Mutating an antibody against a plasmid stabilization protein

The target is a plasmid stabilization protein from Phyllobacteriaceae: MKIRLTKAAIRDLREAQTHIAADSEEAARQLVLRLDRAITLPGEKPTIGRPTSEKAIREWSVPGLPFLIPYRIADDAVEIIRLFHTSRMRPPHWL

The starting antibody Fv, numbered sequentially along its heavy (H:) and light (L:) chains, is: VH: EVQLAESGGGLVQPGGSLRLSCAASGFTIGFSLLHWVRQVTGNGLEWVSTIFLRLLILYSDSVKGRFTVSRENAKNALFLQINGLRAGDTAVYYCARTDIYDLWPFDLWGRGTLVTVSS VL: DIQMTQSPSSLSASLGDRVTITCRASQTIENDLNWYQQKPGKAPKLLIYGASKFKIGVPSRFSGSGSGTDFTLTISSLQPEDFATYYCQQDEFTPPNTFGQGTRLEIK

Here is the predicted structure of the unmutated complex.
Amino acid sequence: MKIRLTKAAIRDLREAQTHIAADSEEAARQLVLRLDRAITLPGEKPTIGRPTSEKAIREWSVPGLPFLIPYRIADDAVEIIRLFHTSRMRPPHWL
Amino acid sequence: EVQLAESGGGLVQPGGSLRLSCAASGFTIGFSLLHWVRQVTGNGLEWVSTIFLRLLILYSDSVKGRFTVSRENAKNALFLQINGLRAGDTAVYYCARTDIYDLWPFDLWGRGTLVTVSS
Amino acid sequence: DIQMTQSPSSLSASLGDRVTITCRASQTIENDLNWYQQKPGKAPKLLIYGASKFKIGVPSRFSGSGSGTDFTLTISSLQPEDFATYYCQQDEFTPPNTFGQGTRLEIK
Repeated sequence: MKIRLTKAAIRDLREAQTHIAADSEEAARQLVLRLDRAITLPGEKPTIGRPTSEKAIREWSVPGLPFLIPYRIADDAVEIIRLFHTSRMRPPHWL
Repeated sequence: EVQLAESGGGLVQPGGSLRLSCAASGFTIGFSLLHWVRQVTGNGLEWVSTIFLRLLILYSDSVKGRFTVSRENAKNALFLQINGLRAGDTAVYYCARTDIYDLWPFDLWGRGTLVTVSS
Repeated sequence: DIQMTQSPSSLSASLGDRVTITCRASQTIENDLNWYQQKPGKAPKLLIYGASKFKIGVPSRFSGSGSGTDFTLTISSLQPEDFATYYCQQDEFTPPNTFGQGTRLEIK
């Protein structure tokens, strides 16, 4: 399925890059490359994430990274809702 | 002074190819979302593609498999290779920018370059 | 795909009139709706983003409102330089893959 990102997911990517770049620009670059690849996986396998209490929203824990990708399966696309760093307090709802 | 400038448009036969260029000045393209948008004469705007940083490239369904976006950082430029051209691809092609740090909409546009597909 | 439907497709108005253009999204886009002005032979120019926020330099007679699926652009007192075509665009989702079909504003 094709993918599309919410504005919040793009903001999350920028924040993750900026946070890591303060200590190491190379580490920030590698993180962005890995997250960029990870974003495509729910489009290739929409069932990769586990279901959540919010209807039609699934969560995928990115292997080897402290990131969780909540996403929604729409009629024509997978919508990437967030690139959520697992050290942060989880919001009560994704949407 | 911050600018985008498109070039490479022209007349081409059906099935032909062109390579469009978008040169940026006054900013570095690596920190922006860059877009191609086209407009058929007398019609509305149609999003064509977006390049996100360097790795994620998204295309409209109407151009998938025929159009390829690339970026050359040394030239500070975005390119659009357009292949298998059809009459429906005749349009003015714009490049546009969204600054990822400010997350503004398309805040900078080029002047456009005309692609005409005719036999 | 998310569809953006503008109305009217064209309208004529006199100088000083209040003009209203509407845009409807096929699903909620929260407040992530932008308005552009395009004059003949020119690239589009951003007026309003986030449904109601102004780009610097936009005259105060322009205003935007709405959220969810229904949005409005208003020109409170039409001026000669406002002759143009106006487009809405959603950017809740990237890529922003839909513009409204446009509203052509003519001054009588």

All structures here are predicted, and every verdict on binding is computed from them, not measured.

Problem 1. H:Ile100 packs against target Ile10, and L:Phe93 against target Arg4, Thr6 and Glu79. What do H:Ile100Thr and L:Phe93Arg do?

Solution. The variant ranks lower, so the starting design remains the incumbent. The H:Thr100 backbone hydrogen-bonds to target Arg14, but the Ile10 contact goes. L:Arg93 forms a salt bridge with target Glu79 while sitting near Arg4 and Arg72. Lost packing and charge repulsion may outweigh the new bonds.

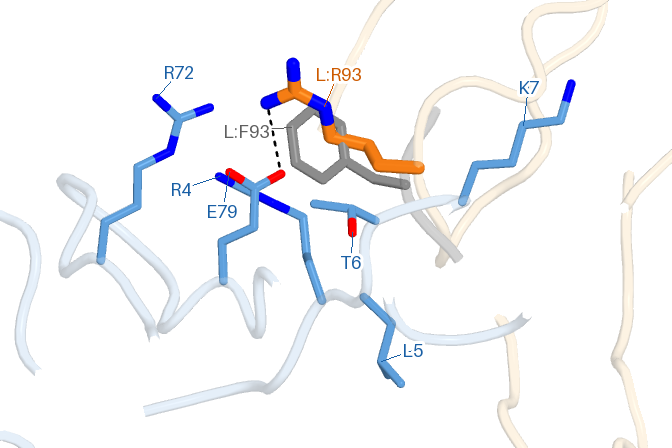
L:Phe93Arg near target Arg4, Arg72 and Glu79, with the old side chain gray, the new one orange and target residues blue. Each close-up shows one of several predicted models, with close polar atoms joined by dashes; the description keeps to bonds found in a majority of the models.

Problem 2. L:Gln27 grazes target Arg4 and Glu79, and L:Glu92 shares a backbone hydrogen bond with target Lys7. How do L:Gln27Tyr and L:Glu92Gln fare?

Solution. They are predicted to be neutral and are not kept. L:Tyr27 only brushes target Arg72. L:Gln92 preserves the backbone bond, which apparently needs no acidic side chain.

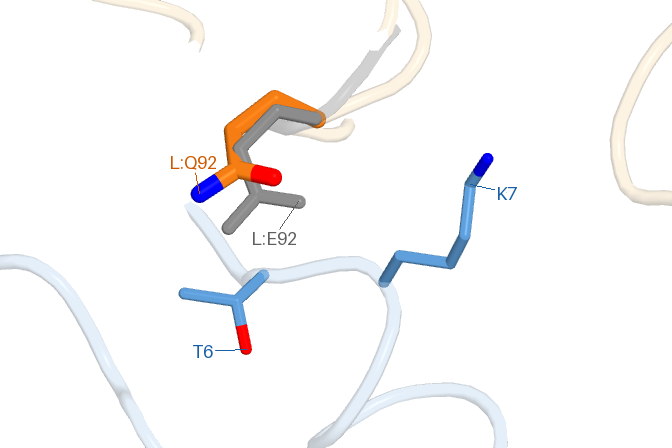
L:Glu92Gln beside target Thr6 and Lys7.

Problem 3. L:Asp91 forms a salt bridge with target Lys7, and L:Pro95 lightly touches target Arg4. What follows from L:Asp91Tyr and L:Pro95Leu?

Solution. The pair scores far below the incumbent, and no reliable complex is predicted. Losing the salt bridge or the proline's restraint on the loop could be responsible.

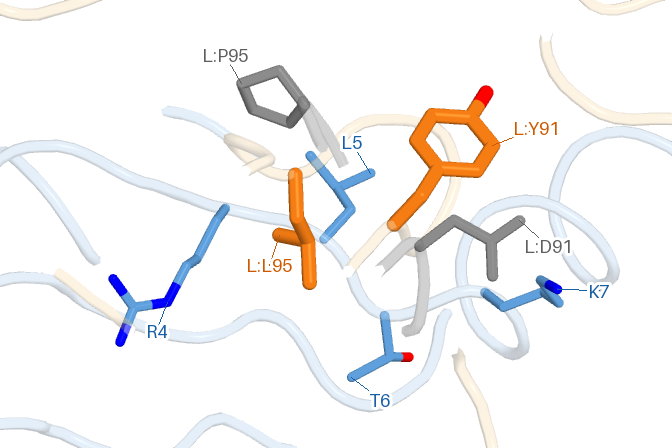
L:Pro95Leu and L:Asp91Tyr laid onto the earlier pose, near target Arg4 and Lys7.

Problem 4. H:Phe52 rests on target Ile10 and Leu13, H:Tyr101 on target Arg14, and L:Asp91 pairs with target Lys7. What about H:Phe52Ser, H:Tyr101Leu and L:Asp91Gln?

Solution. Together they are expected to reduce affinity sharply. The antibody cannot be placed with confidence, perhaps because two aromatic contacts and a charge pair are disturbed at once.

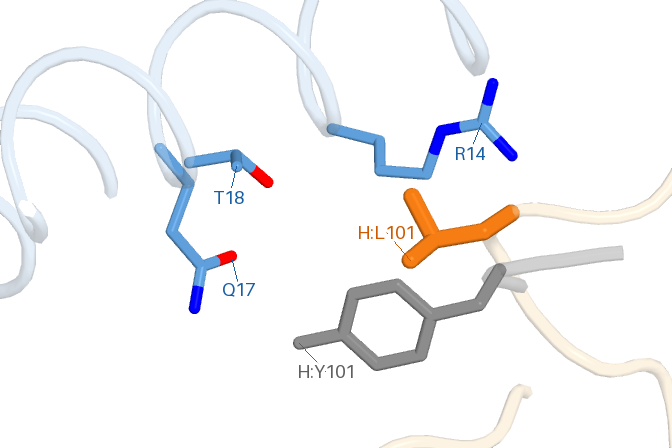
H:Tyr101Leu laid onto the earlier pose, near target Arg14, Gln17 and Thr18.

Problem 5. H:Phe52 contacts target Ile10 and Leu13, H:Leu55 meets target Leu33 and Asp36, and H:Leu56 skims target Ile3, Leu5 and Asp36. How do H:Phe52Tyr, H:Leu55Lys and H:Leu56Tyr compare?

Solution. This variant ranks far lower and yields no trustworthy pose. The larger side chains may crowd CDR-H2 against the target helix, though no single mutation can be blamed.

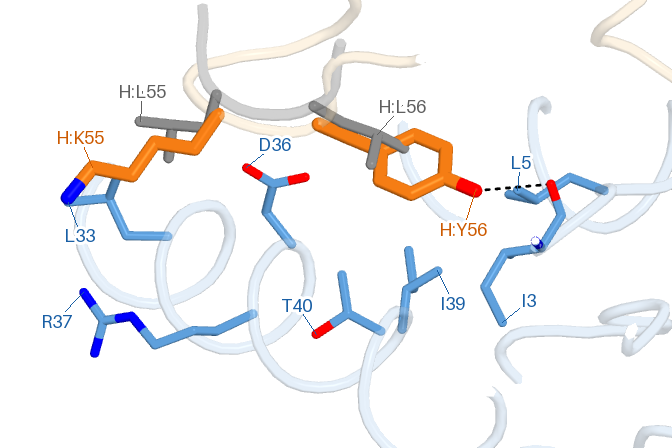
H:Leu56Tyr and H:Leu55Lys with target Ile3, Leu5, Leu33 and Asp36.

Problem 6. H:Leu33 grazes target Ile10, H:Asp102 has no steady partner, and H:Leu103 lies against target Arg11. What comes of H:Leu33Arg, H:Asp102Ser and H:Leu103Phe?

Solution. They are predicted to be strongly deleterious. With no dependable complex to inspect, one guess is that arginine fits poorly beside the target's nonpolar Ile10.

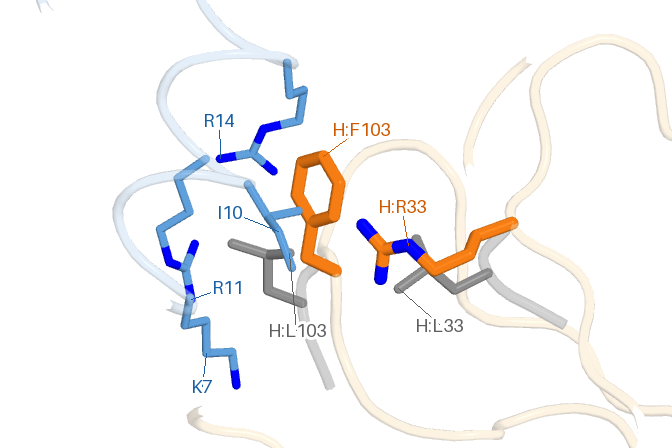
H:Leu103Phe and H:Leu33Arg near target Ile10, Arg11 and Arg14.

Problem 7. L:Phe93 covers target Arg4, Thr6 and Glu79, while L:Thr94 touches target Ile10 and bonds backbone to backbone with target Leu5. What do L:Phe93Asn and L:Thr94Gly bring?

Solution. The variant is predicted to bind far more weakly, and its placement is uncertain. Removing the ring probably costs packing, and glycine may loosen the backbone that pairs with the target strand.

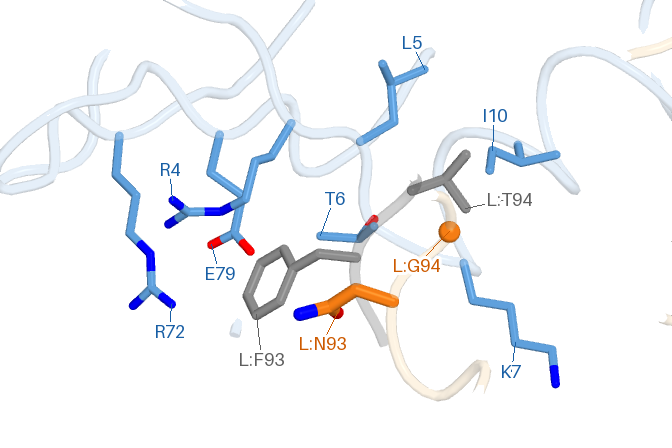
L:Phe93Asn and L:Thr94Gly with target Arg4, Leu5, Ile10 and Glu79.

Problem 8. The starting design is still the incumbent. H:Arg54 just reaches target Leu33, and L:Phe93 and L:Thr94 make the contacts above. What happens with H:Arg54Pro, L:Phe93Tyr and L:Thr94Met?

Solution. The variant ranks higher and becomes the incumbent. L:Tyr93 and L:Met94 keep their predecessors' contacts. H:Pro54 settles against target Leu33 and H:Leu56 against target Ile39, although H:Asp61 loses its salt bridge to target Lys2. Added hydrophobic packing plausibly explains the gain, but the mutations share the credit.

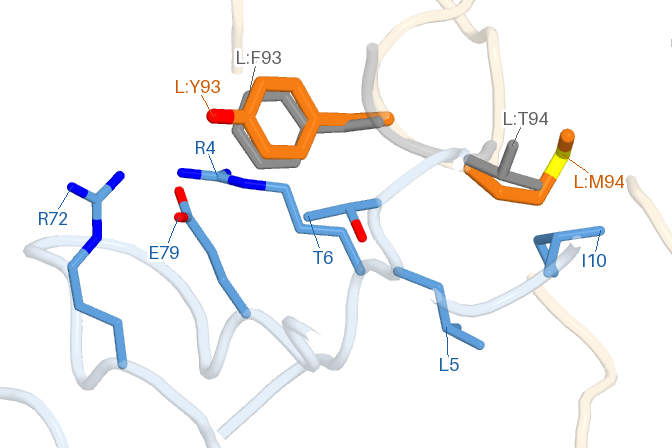
L:Phe93Tyr and L:Thr94Met with target Arg4, Leu5, Ile10 and Glu79.

Problem 9. H:Ile29 has no stable target contact, and H:Leu103 touches target Arg11. H:Leu55 now packs against target Asp36 and Arg37, its backbone bonding to Asp36. How do H:Ile29Leu, H:Leu55Ser and H:Leu103Ser fare?

Solution. They score far below the incumbent. H:Ser55 adds a hydrogen bond to target Asp36, but H:Ser103 disengages, and packing is lost between H:Ile100 and target Ile10 and between H:Leu56 and target Ile39. These losses likely outweigh the bond.

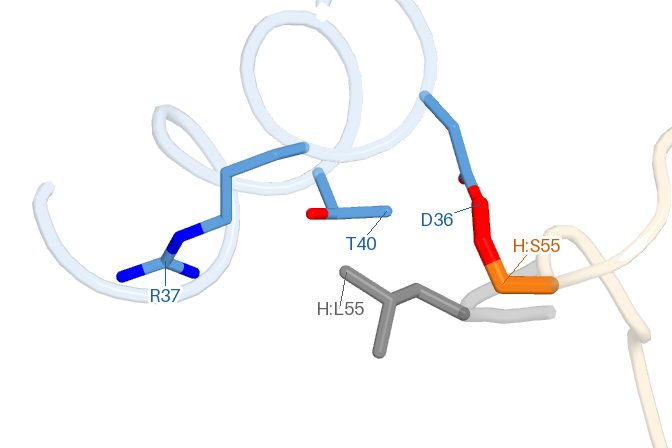
H:Leu55Ser beside target Asp36, Arg37 and Thr40.

Problem 10. H:Pro54 sits on target Leu33, and H:Leu103 on target Arg11. What is the effect of H:Pro54Val and H:Leu103Ile?

Solution. The pair is expected to reduce affinity and is dropped. H:Val54 merely brushes target Gln17 and Val32, while H:Ile103 makes no lasting contact. Both remain nonpolar, suggesting that shape matters too.

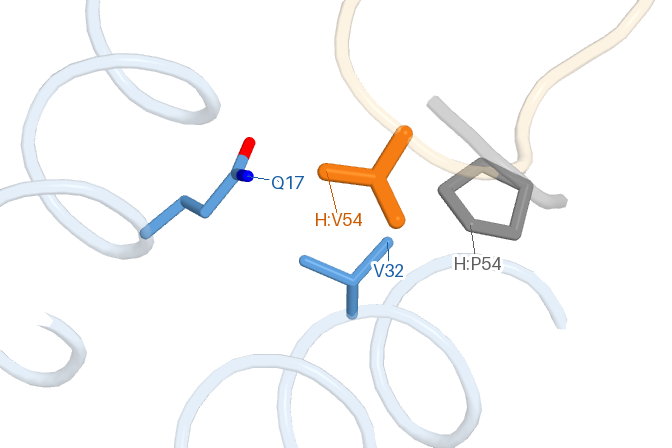
H:Pro54Val near target Gln17 and Val32, with the old binder laid onto the new pose.

Problem 11. H:Leu53 packs against target Val32 and Asp36, and L:Tyr93 against target Arg4, Thr6 and Glu79. What do H:Leu53Gln and L:Tyr93Gln change?

Solution. The design ranks far lower. L:Gln93 hydrogen-bonds to target Arg4 and Glu79, but H:Gln53 loses its hold and nearby heavy-chain packing thins. The polar bonds seem a poor exchange for the lost surface.

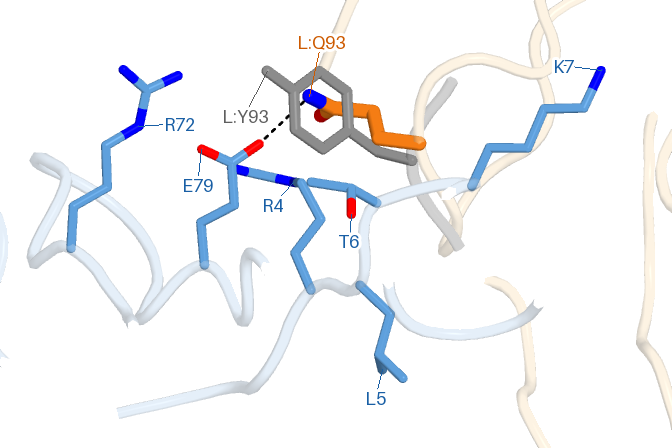
L:Tyr93Gln near target Arg4, Thr6 and Glu79.

Problem 12. H:Leu55 meets target Asp36 and Arg37, H:Leu103 meets target Arg11, and L:Asp91 pairs with target Lys7. What about H:Leu55Asn, H:Leu103Trp and L:Asp91Trp?

Solution. Much weaker binding is predicted. H:Asn55 adds a hydrogen bond to target Asp36, but both tryptophans only graze target Lys7. Their bulk apparently replaces neither the salt bridge nor the leucine's fit.

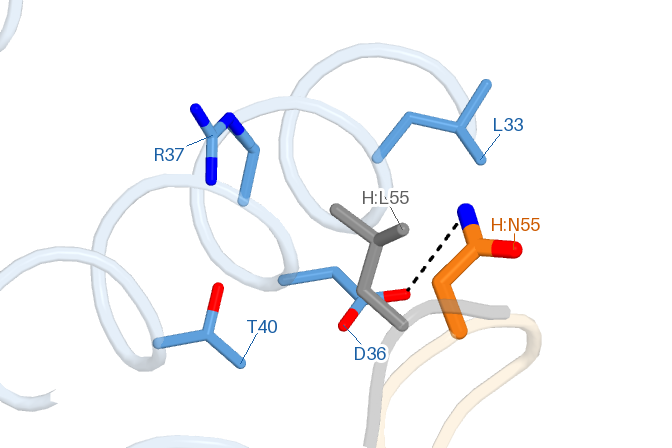
H:Leu55Asn with target Leu33, Asp36 and Arg37.

Problem 13. Target Lys7 has a salt bridge to L:Asp91 and a backbone bond to L:Glu92. What results from L:Asp91Arg and L:Glu92Gly?

Solution. The pair is predicted to be strongly deleterious, leaving the trial 8 incumbent in place. Both interactions vanish, and L:Arg91 scarcely reaches target Lys7. A positive charge probably suits this lysine's surroundings poorly, though the glycine may contribute.

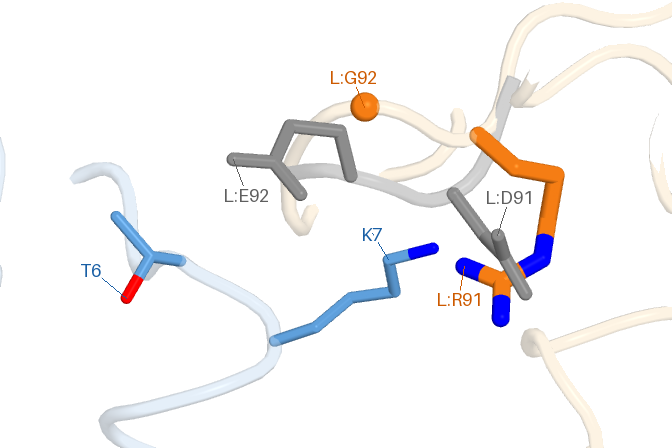
L:Glu92Gly and L:Asp91Arg beside target Thr6 and Lys7.

Problem 14. H:Phe52 rests on target Ile10 and Leu13, and H:Leu58 skims target Ile3. How do H:Phe52Tyr and H:Leu58Tyr compare?

Solution. They score above the incumbent and are carried forward. H:Tyr52 keeps the ring's contacts, while H:Tyr58 packs against target Ile3 and hydrogen-bonds to its backbone. This added anchor may outweigh losses elsewhere, including the L:Glu92 bond to target Lys7. H:Phe52Tyr, also present in trial 5, is evidently tolerated in this setting.

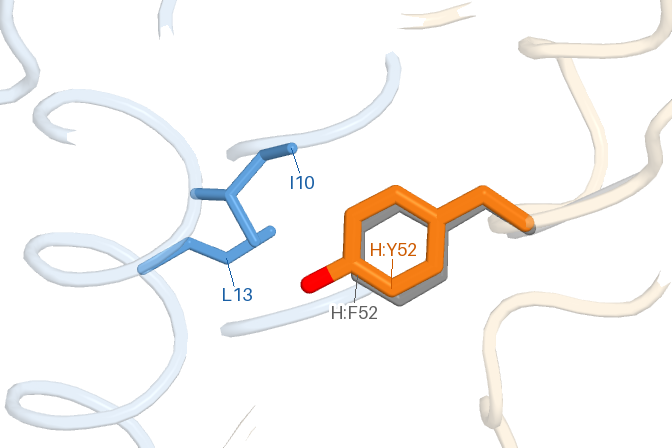
H:Phe52Tyr beside target Ile10 and Leu13.

Problem 15. H:Gly30 has no steady partner, and H:Leu55 lies against target Asp36 and Arg37. What do H:Gly30Glu and H:Leu55Ser do?

Solution. They are expected to enhance affinity and join the incumbent. H:Glu30 forms a salt bridge with target Arg29, and H:Ser55 hydrogen-bonds to both the side chain and backbone of target Asp36. Either could drive the gain. The same serine appears in trial 9, suggesting that the drop there reflects its companion mutations or the different background.

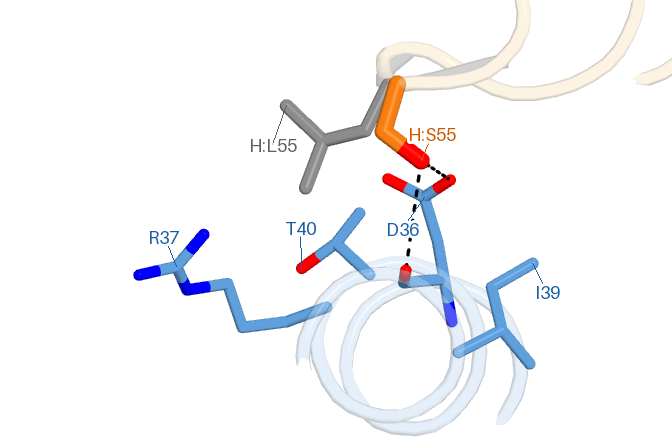
H:Leu55Ser with target Asp36, Arg37, Ile39 and Thr40.

The best design combines the mutations of trials 8, 14 and 15, ranks far above the start and has a confidently predicted interface: VH: EVQLAESGGGLVQPGGSLRLSCAASGFTIEFSLLHWVRQVTGNGLEWVSTIYLPSLIYYSDSVKGRFTVSRENAKNALFLQINGLRAGDTAVYYCARTDIYDLWPFDLWGRGTLVTVSS VL: DIQMTQSPSSLSASLGDRVTITCRASQTIENDLNWYQQKPGKAPKLLIYGASKFKIGVPSRFSGSGSGTDFTLTISSLQPEDFATYYCQQDEYMPPNTFGQGTRLEIK

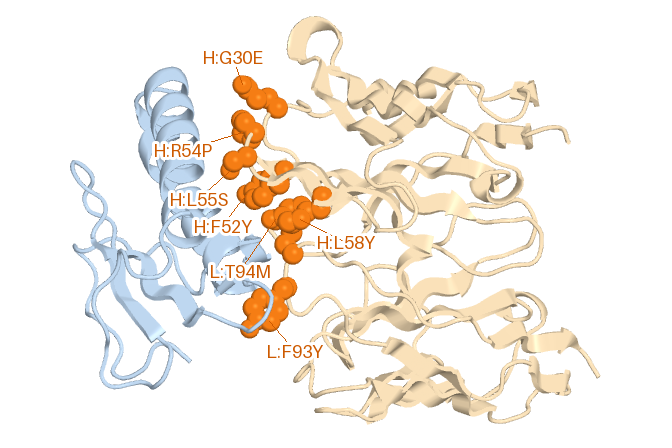
The final complex, with the target pale blue, the binder pale orange and side chains that differ from the start shown as orange spheres.

Along the target's helices, the predictions favor well-fitted nonpolar side chains. An aromatic ring at H:52, with H:Ile100 and H:Leu103, covers target Ile10, and H:Tyr101 lies against target Arg14. H:Phe31, H:Leu53, H:Pro54 and H:Leu56 cover the patch formed by target Val32, Leu33 and Ile39. Polar residues are favored where they have a partner, as H:Glu30 has in target Arg29, H:Ser55 in target Asp36 and H:Tyr58 in the backbone of target Ile3.

In the light chain, the predictions favor L:Asp32 and L:Asp91 beside target Lys7, an aromatic ring at L:93, and a residue such as methionine at L:94 that packs against target Ile10 while its backbone pairs with target Leu5. They disfavor every tested combination that replaces L:Asp91 or H:Leu103 or removes the L:93 ring, although none of these mutations is tested alone. They also argue against placing positive charge near the target's basic residues, or giving up broad packing for an extra hydrogen bond.